# A minibinder against Competence protein CoiA-like protein, edited step by step

The target is Competence protein CoiA-like protein, possibly a single domain of it.

Target sequence: MAVAERERFYECEVKRRRVRATGGYEPFWKVKTIAEALEDNDTEFRCKSCGGAVKLFKRRSEDGPATHIEHKLKSDSEYCAEGLYFLKATDGRQPRPSSSPVH

Starting minibinder: GEEEDLLIEFIVILDGKEHGFGMFPDSVDEEKFEIVALYIFKDIFKNVKDKKLRKKYKKKFIKLVKKQLKKAKKLGLKSDEPIILNFDN

Every structure and every verdict on binding below is computed, and no measured affinity stands behind any of them.

## 1. E30Y

The starting design is the first running best. Its E30 sits in a loop just before helix 2, where it forms a salt bridge with target K74, although target E78, also negative, is close by. The replacement puts a tyrosine there.

This design is predicted to destabilize the complex strongly, so E30 stays. In the model, Y30 has no steady contact with the target, and the binder's N47 also loses its hydrogen bond to the backbone of target D63. The likely reason is the lost charge pairing: tyrosine is large and aromatic but carries no negative charge to offer K74.

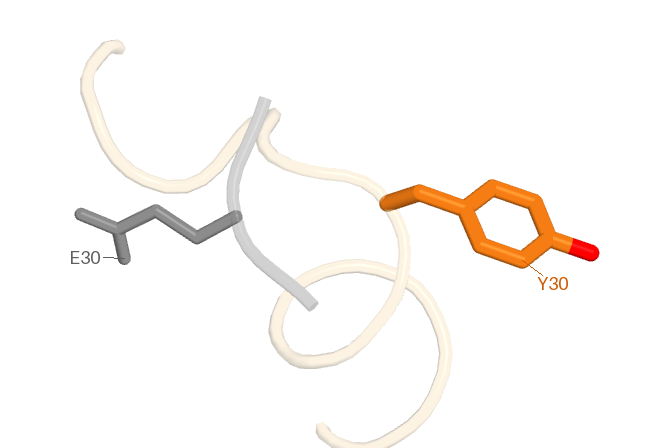
Close-up of E30Y, with the old side chain in gray and the new one in orange, the old binder laid onto the new pose; target residues are blue in these views, but none is close enough to be drawn here. These views use one predicted model apiece and draw its polar contacts as dashes; the text goes by what most predictions agree on, which may be fewer bonds.

## 2. E18D

Binder E18, on strand 2, makes a salt bridge with target R60. Aspartate keeps the negative charge on a side chain one carbon shorter.

The complex is predicted to be about as stable as before, and the running best is unchanged. D18 still lies against R60, but the salt bridge is gone. Small contacts appear elsewhere, including binder Y39 against target R6 and binder I44 against target P65. Perhaps these make up for the loss, or perhaps the salt bridge is worth little here.

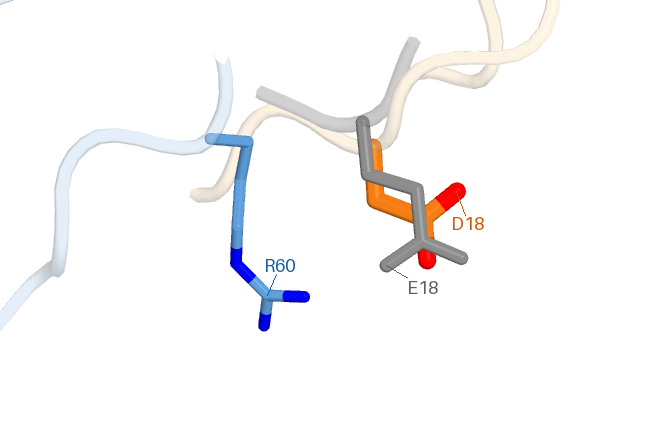
Close-up of E18D beside target R60.

## 3. I40V

I40 lies on helix 2 of the binder and only grazes target L84. Valine is also greasy, but slightly smaller.

The replacement is predicted neither to stabilize nor to destabilize the complex noticeably, and I40 is kept. V40 no longer reaches the target steadily, while binder K46 gains a hydrogen bond to the backbone of target G64. A side chain that contributes so little contact probably has little to lose when trimmed.

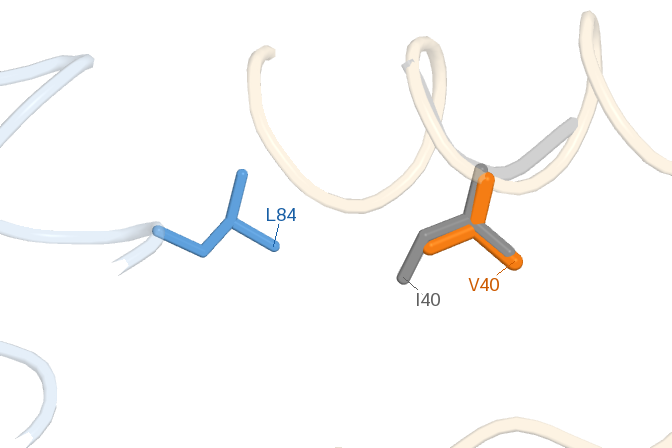
Close-up of I40V near target L84.

## 4. D26P + K46N

Two replacements arrive together. D26, at the start of helix 1, rests against target K74; K46, in the loop after helix 2, rests against target G64. Proline takes the first position and asparagine the second.

Predicted stability is again about level, so neither change is carried forward. P26 merely grazes K74, N46 has no steady contact, and neighboring S27 loses both its hydrogen bond to target Y85 and its packing there. In return, the side chain of binder E4 bonds to the backbone of target S75, and the backbone of binder P25 bonds to K74. Gains and losses may roughly cancel, but the pair cannot be separated.

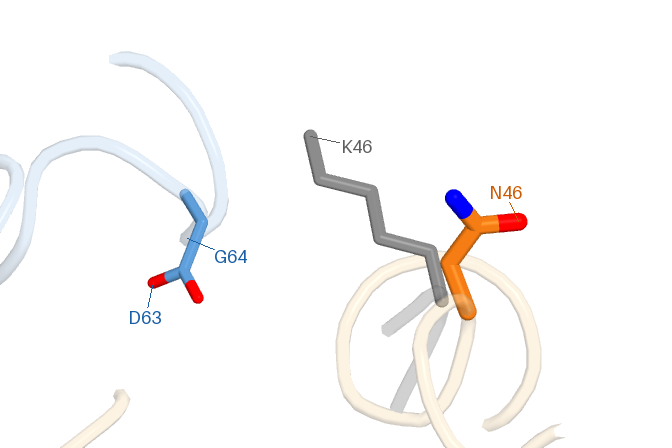
Close-up of K46N near target D63 and G64.

## 5. E18K

Strand 2 is revisited, with E18 still in its salt bridge with target R60. Lysine reverses the charge, setting positive beside positive.

Even so, the complex is predicted to hold about as well as the running best, which remains in place. K18 lies along R60 without a salt bridge. Since both the shorter acid and the reversed charge leave the prediction level, this salt bridge probably adds little to the modelled binding.

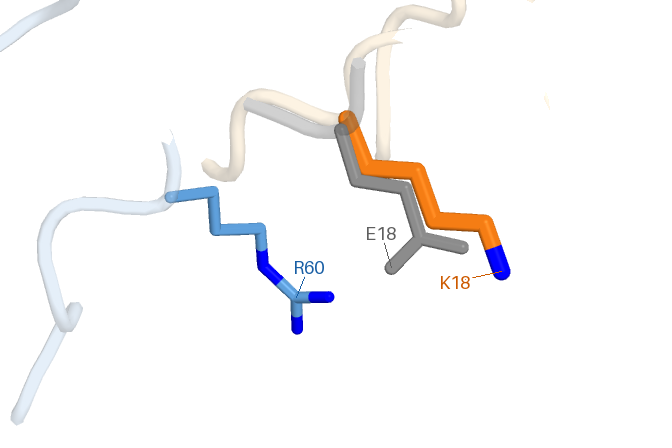
Close-up of E18K beside target R60.

## 6. E18R + V36A

Arginine now replaces E18, again reversing the charge opposite target R60. At the same time, V36 on helix 2, which packs against target L84, Y85 and K88, is cut back to alanine.

Together they are predicted to destabilize the complex severely, and both are dropped. The model no longer places the binder reliably, so there are no new contacts to read. The smaller alanine offers less greasy surface to L84 and Y85, a plausible cause given how well position 18 tolerated lysine. Still, no design tests V36A alone.

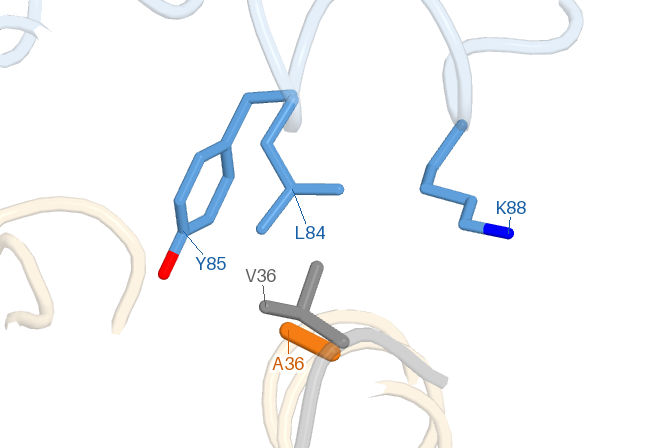
Close-up of V36A, laid onto the earlier design's pose, with target L84, Y85 and K88.

## 7. G20Q

G20 is on strand 2 of the binder, where it just brushes target F57 and H68. Glutamine gives this bare position a long polar side chain.

The design is predicted to destabilize the complex, and the glycine stays. Q20 does gain contact, packing against target F57 and R60, and binder K17 now touches target D63. However, binder N47 loses its hydrogen bond to the backbone of D63. More contact at position 20 does not mean a better prediction; the added bulk may disturb a close fit.

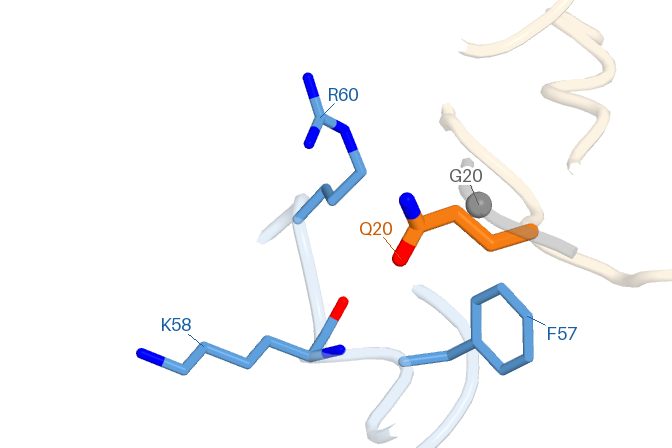
Close-up of G20Q with target F57, K58 and R60.

## 8. L6E + E9I

This design changes the binder's first strand and the loop leading into it. L6, in the loop, slightly touches target K72 and L73. E9, on strand 1, forms a salt bridge with target K55 and packs against target F57. Glutamate replaces the leucine, and isoleucine replaces the glutamate.

The pair is predicted to stabilize the complex, and both replacements are carried forward into a new running best. E6 touches K72 and L73 as lightly as L6 did. I9 gives up the salt bridge but still packs against K55 and F57. A greasy side chain suits aromatic F57, which may outweigh the lost charge pair, though the share owed to each replacement is unknown.

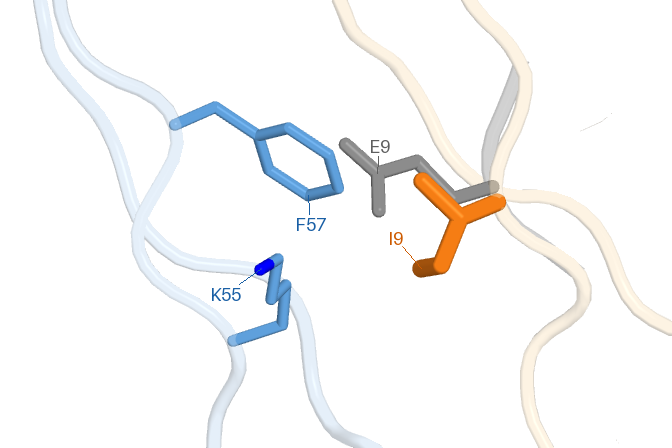
Close-up of E9I with target K55 and F57.

## 9. G20V + K46E

G20 on strand 2 still only brushes target F57 and H68. K46, in the loop after helix 2, packs against target G64 and bonds to its backbone. Valine and glutamate replace them.

The complex is predicted to be strongly destabilized, and the running best stands. V20 packs against F57, and its backbone bonds to target R6, but E46 has no steady contact. Binder E6, L7 and I11 gain contacts with target K72, K55 and R60 respectively, while the backbone bond from binder G22 to target E70 disappears. Bulk at position 20 is again a plausible problem, but K46E may share the blame.

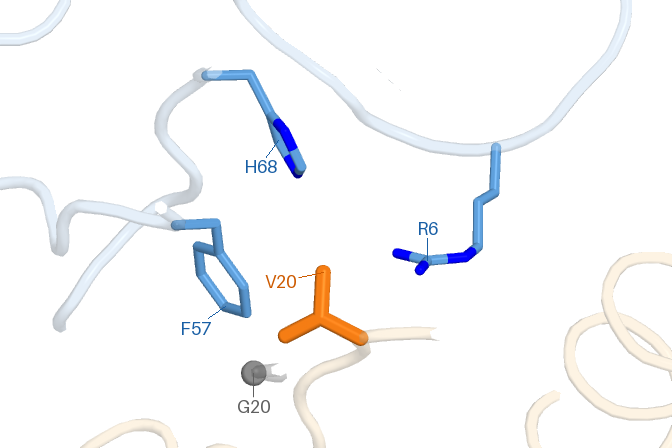
Close-up of G20V with target R6, F57 and H68.

## 10. F24Q

F24, in the loop before helix 1, touches more of the target than most binder residues: K72, L73, K74, S77 and Y85. Glutamine is polar and has no ring.

Here the prediction is a large destabilization, so the phenylalanine remains. The model gives no dependable placement for Q24. Losing a broad aromatic surface that lies against L73, Y85 and the lysine side chains is the probable cause.

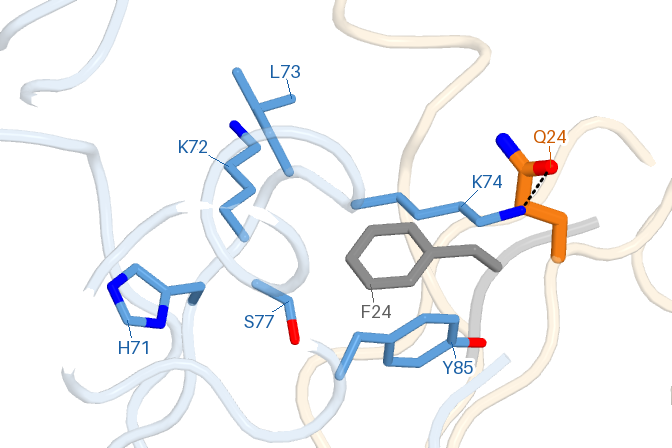
Close-up of F24Q with target H71, K72, L73, K74, S77 and Y85.

## 11. D5Q + N47H

D5, in the loop near the binder's start, pairs backbone to backbone with target K74 and packs against it. N47, in the loop after helix 2, bonds to both the backbone and the side chain of target D63. Glutamine and histidine are the replacements.

Predicted stability barely moves, and neither change is kept. Q5 retains the backbone pairing and the packing. H47 still packs against D63 but makes neither hydrogen bond, while binder E4 gains one to the backbone of K74. A bond made by the backbone can survive a change of side chain, which may be why position 5 is forgiving.

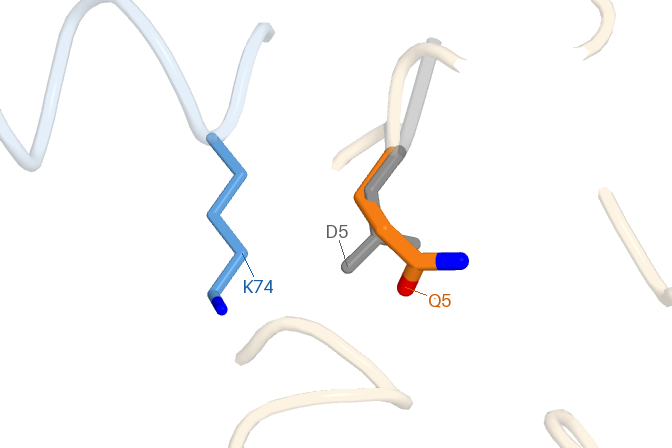
Close-up of D5Q beside target K74.

## 12. D26Q

D26, which starts helix 1, packs against target K74. Glutamine is longer and uncharged.

This single replacement is predicted to stabilize the complex, and Q26 joins E6 and I9 in the running best. Q26 packs against K74 much as D26 did. Elsewhere, binder E6, L7 and I11 gain contacts with target K72, K55 and R60, while K17, D43 and K46 lose theirs with S61, P65 and G64. Those same three gains accompany the poorly rated G20V + K46E, so they cannot explain the improvement alone. The contacts leave its cause open.

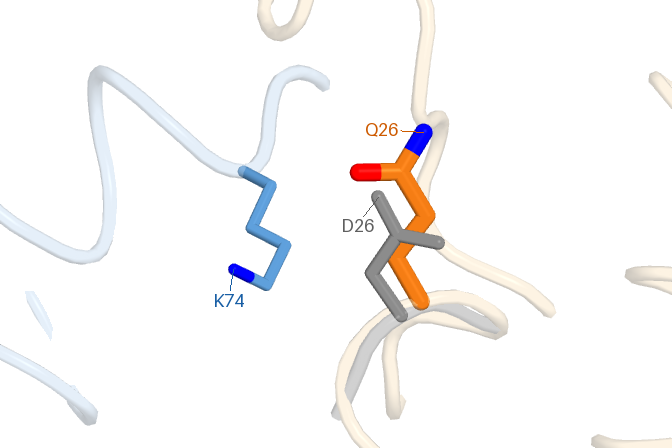
Close-up of D26Q beside target K74.

## 13. D43N + S79L

In the running best, D43 on helix 2 makes salt bridges with target R6 and R8 and bonds to the backbone of R6, despite negative E5 nearby. S79, in a loop near the binder's end, barely reaches target K55. Asparagine and leucine replace them.

The design is predicted to destabilize the complex greatly, and both changes are discarded. Neither new side chain can be placed with confidence. Asparagine is nearly the same size as aspartate but has no charge for the two arginines, a likely cause, although S79L is not ruled out.

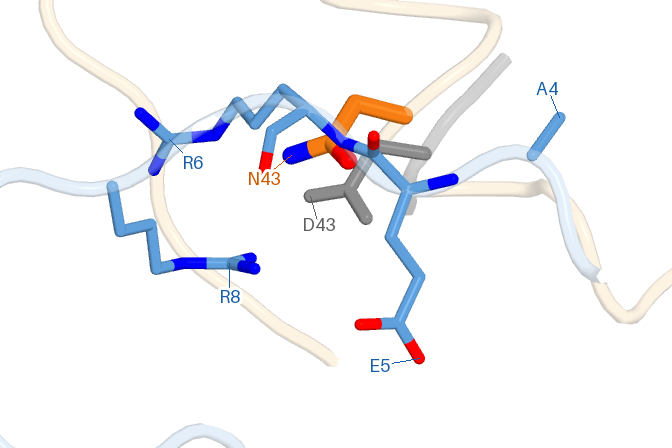
Close-up of D43N, laid onto the earlier design's pose, with target A4, E5, R6 and R8.

## 14. F24I + D43W

Two heavily engaged positions change together. F24 packs against target K72, L73, K74, S77 and Y85; D43 holds its salt bridges with target R6 and R8. Isoleucine and tryptophan take over.

Again the complex is predicted to be far less stable, and the running best is untouched. No trustworthy contacts remain to compare. Isoleucine is greasy but lacks an aromatic ring, and tryptophan lacks the negative charge. Either loss could matter, and this design cannot divide them.

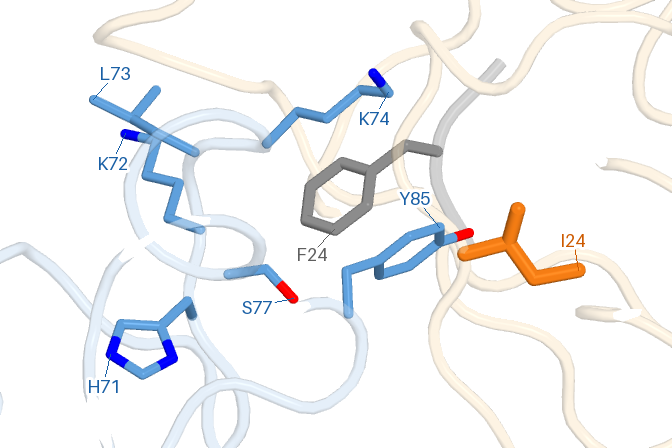
Close-up of F24I, laid onto the earlier design's pose, with target H71, K72, L73, K74, S77 and Y85.

## 15. E18D + D43E

Both replacements keep their negative charge. E18, paired with target R60, becomes one carbon shorter; D43, paired with target R6 and R8, becomes one carbon longer.

Despite the conserved charges, a strong destabilization is predicted, and neither is adopted. The model does not settle either side chain. E18D alone left an earlier running best about level, so suspicion falls on D43E, where the extra length may not fit. That remains an inference, because the background has changed since then.

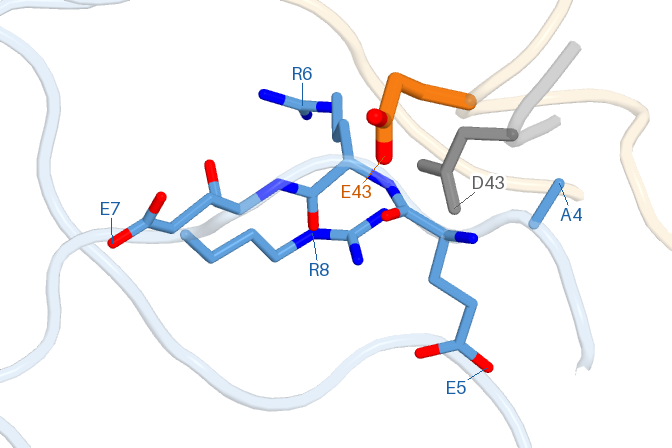
Close-up of D43E, laid onto the earlier design's pose, with target A4, E5, R6, E7 and R8.

## 16. E30D

E30 still forms its salt bridge with target K74. Aspartate preserves the charge but shortens the reach.

The complex is predicted to be destabilized, less drastically than the strongest failures, and E30 is retained. D30 only grazes K74 and Y85. Binder E6 gains a salt bridge with target K55, but G22 loses its backbone bond to E70, Q26 its packing on K74, and S27 its hydrogen bond to Y85. With E30Y also disfavored, this position seems to need both negative charge and glutamate's length.

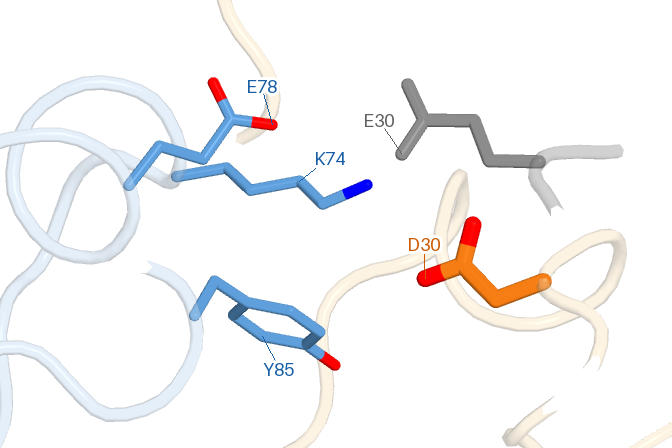
Close-up of E30D with target K74, E78 and Y85.

## 17. Y39E

Y39, on helix 2, packs against target R6, L84 and K88, and its side chain bonds to the backbone of target E7. Glutamate is charged and has no ring.

A severe destabilization is predicted, so the tyrosine stays. No reliable placement emerges for E39. Although a negative charge might suit R6 and K88, it probably cannot replace the aromatic surface lying against L84.

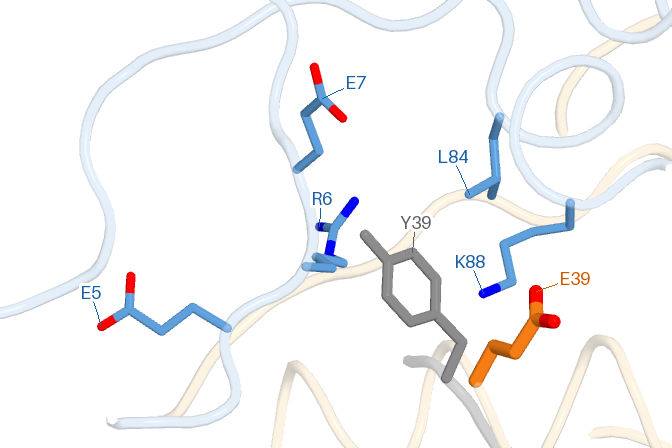
Close-up of Y39E, laid onto the earlier design's pose, with target E5, R6, E7, L84 and K88.

## 18. F24R + Q26N

F24 keeps its wide contact with target K72, L73, K74, S77 and Y85, and Q26 packs against K74. Arginine and the shorter asparagine replace them.

The pair is predicted to destabilize the complex strongly and is rejected. Neither residue is placed dependably. Arginine brings positive charge toward K72 and K74 and removes the aromatic ring, which likely hurts; the effect of Q26N cannot be isolated.

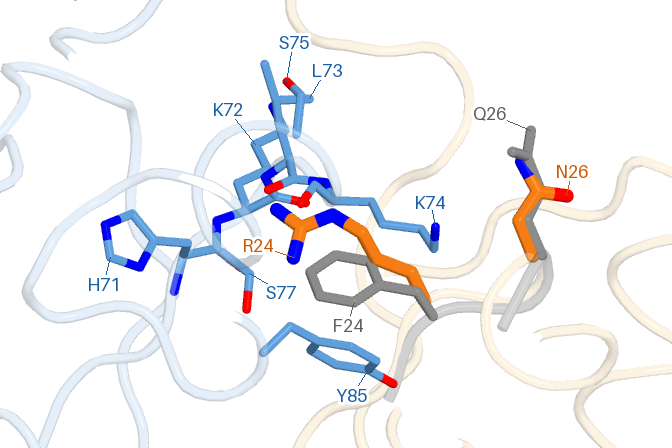
Close-up of F24R and Q26N, laid onto the earlier design's pose, with target H71, K72, L73, K74, S75, S77 and Y85.

## The final design

The overall best is the design from step 12, which carries L6E, E9I and D26Q. It is predicted to stabilize the complex relative to the starting design.

Final minibinder: GEEEDELIIFIVILDGKEHGFGMFPQSVDEEKFEIVALYIFKDIFKNVKDKKLRKKYKKKFIKLVKKQLKKAKKLGLKSDEPIILNFDN

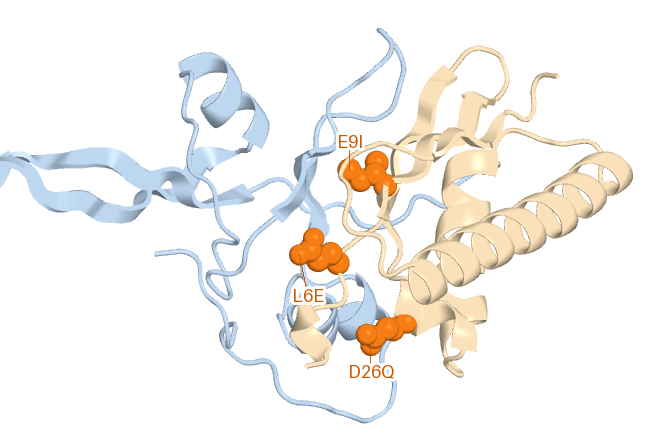
The whole final complex, with the target in pale blue, the binder in pale orange and the side chains that differ from the start as orange spheres.

## What this target wants from a binder

The predictions favor an aromatic anchor at F24, set against target K72, L73, K74, S77 and Y85. Glutamine alone fails there, and the designs with isoleucine or arginine fail too. On helix 2, Y39 also appears to need its aromatic ring, and V36 probably helps as a greasy contact with L84 and Y85, though V36A was tried only alongside E18R.

Charge matters where it meets the target's basic residues at the right reach. E30 suits K74, while both tyrosine and the shorter aspartate are disfavored. D43 faces R6 and R8, and every design that changes it does badly, but always with a second replacement. Not every salt bridge counts equally: E18 tolerates aspartate and lysine, and E9 could give way to isoleucine beside F57 in a favorable pair.

Backbone bonds from D5, L7 and G22 help line the binder up with the target's strand and loop residues. At G20, it looks wise to avoid added side chains: glutamine hurts alone, and valine fares badly alongside K46E. Position 26 favors glutamine over aspartate, for reasons the contacts do not reveal. The edge of the interface, such as I40, leaves more freedom.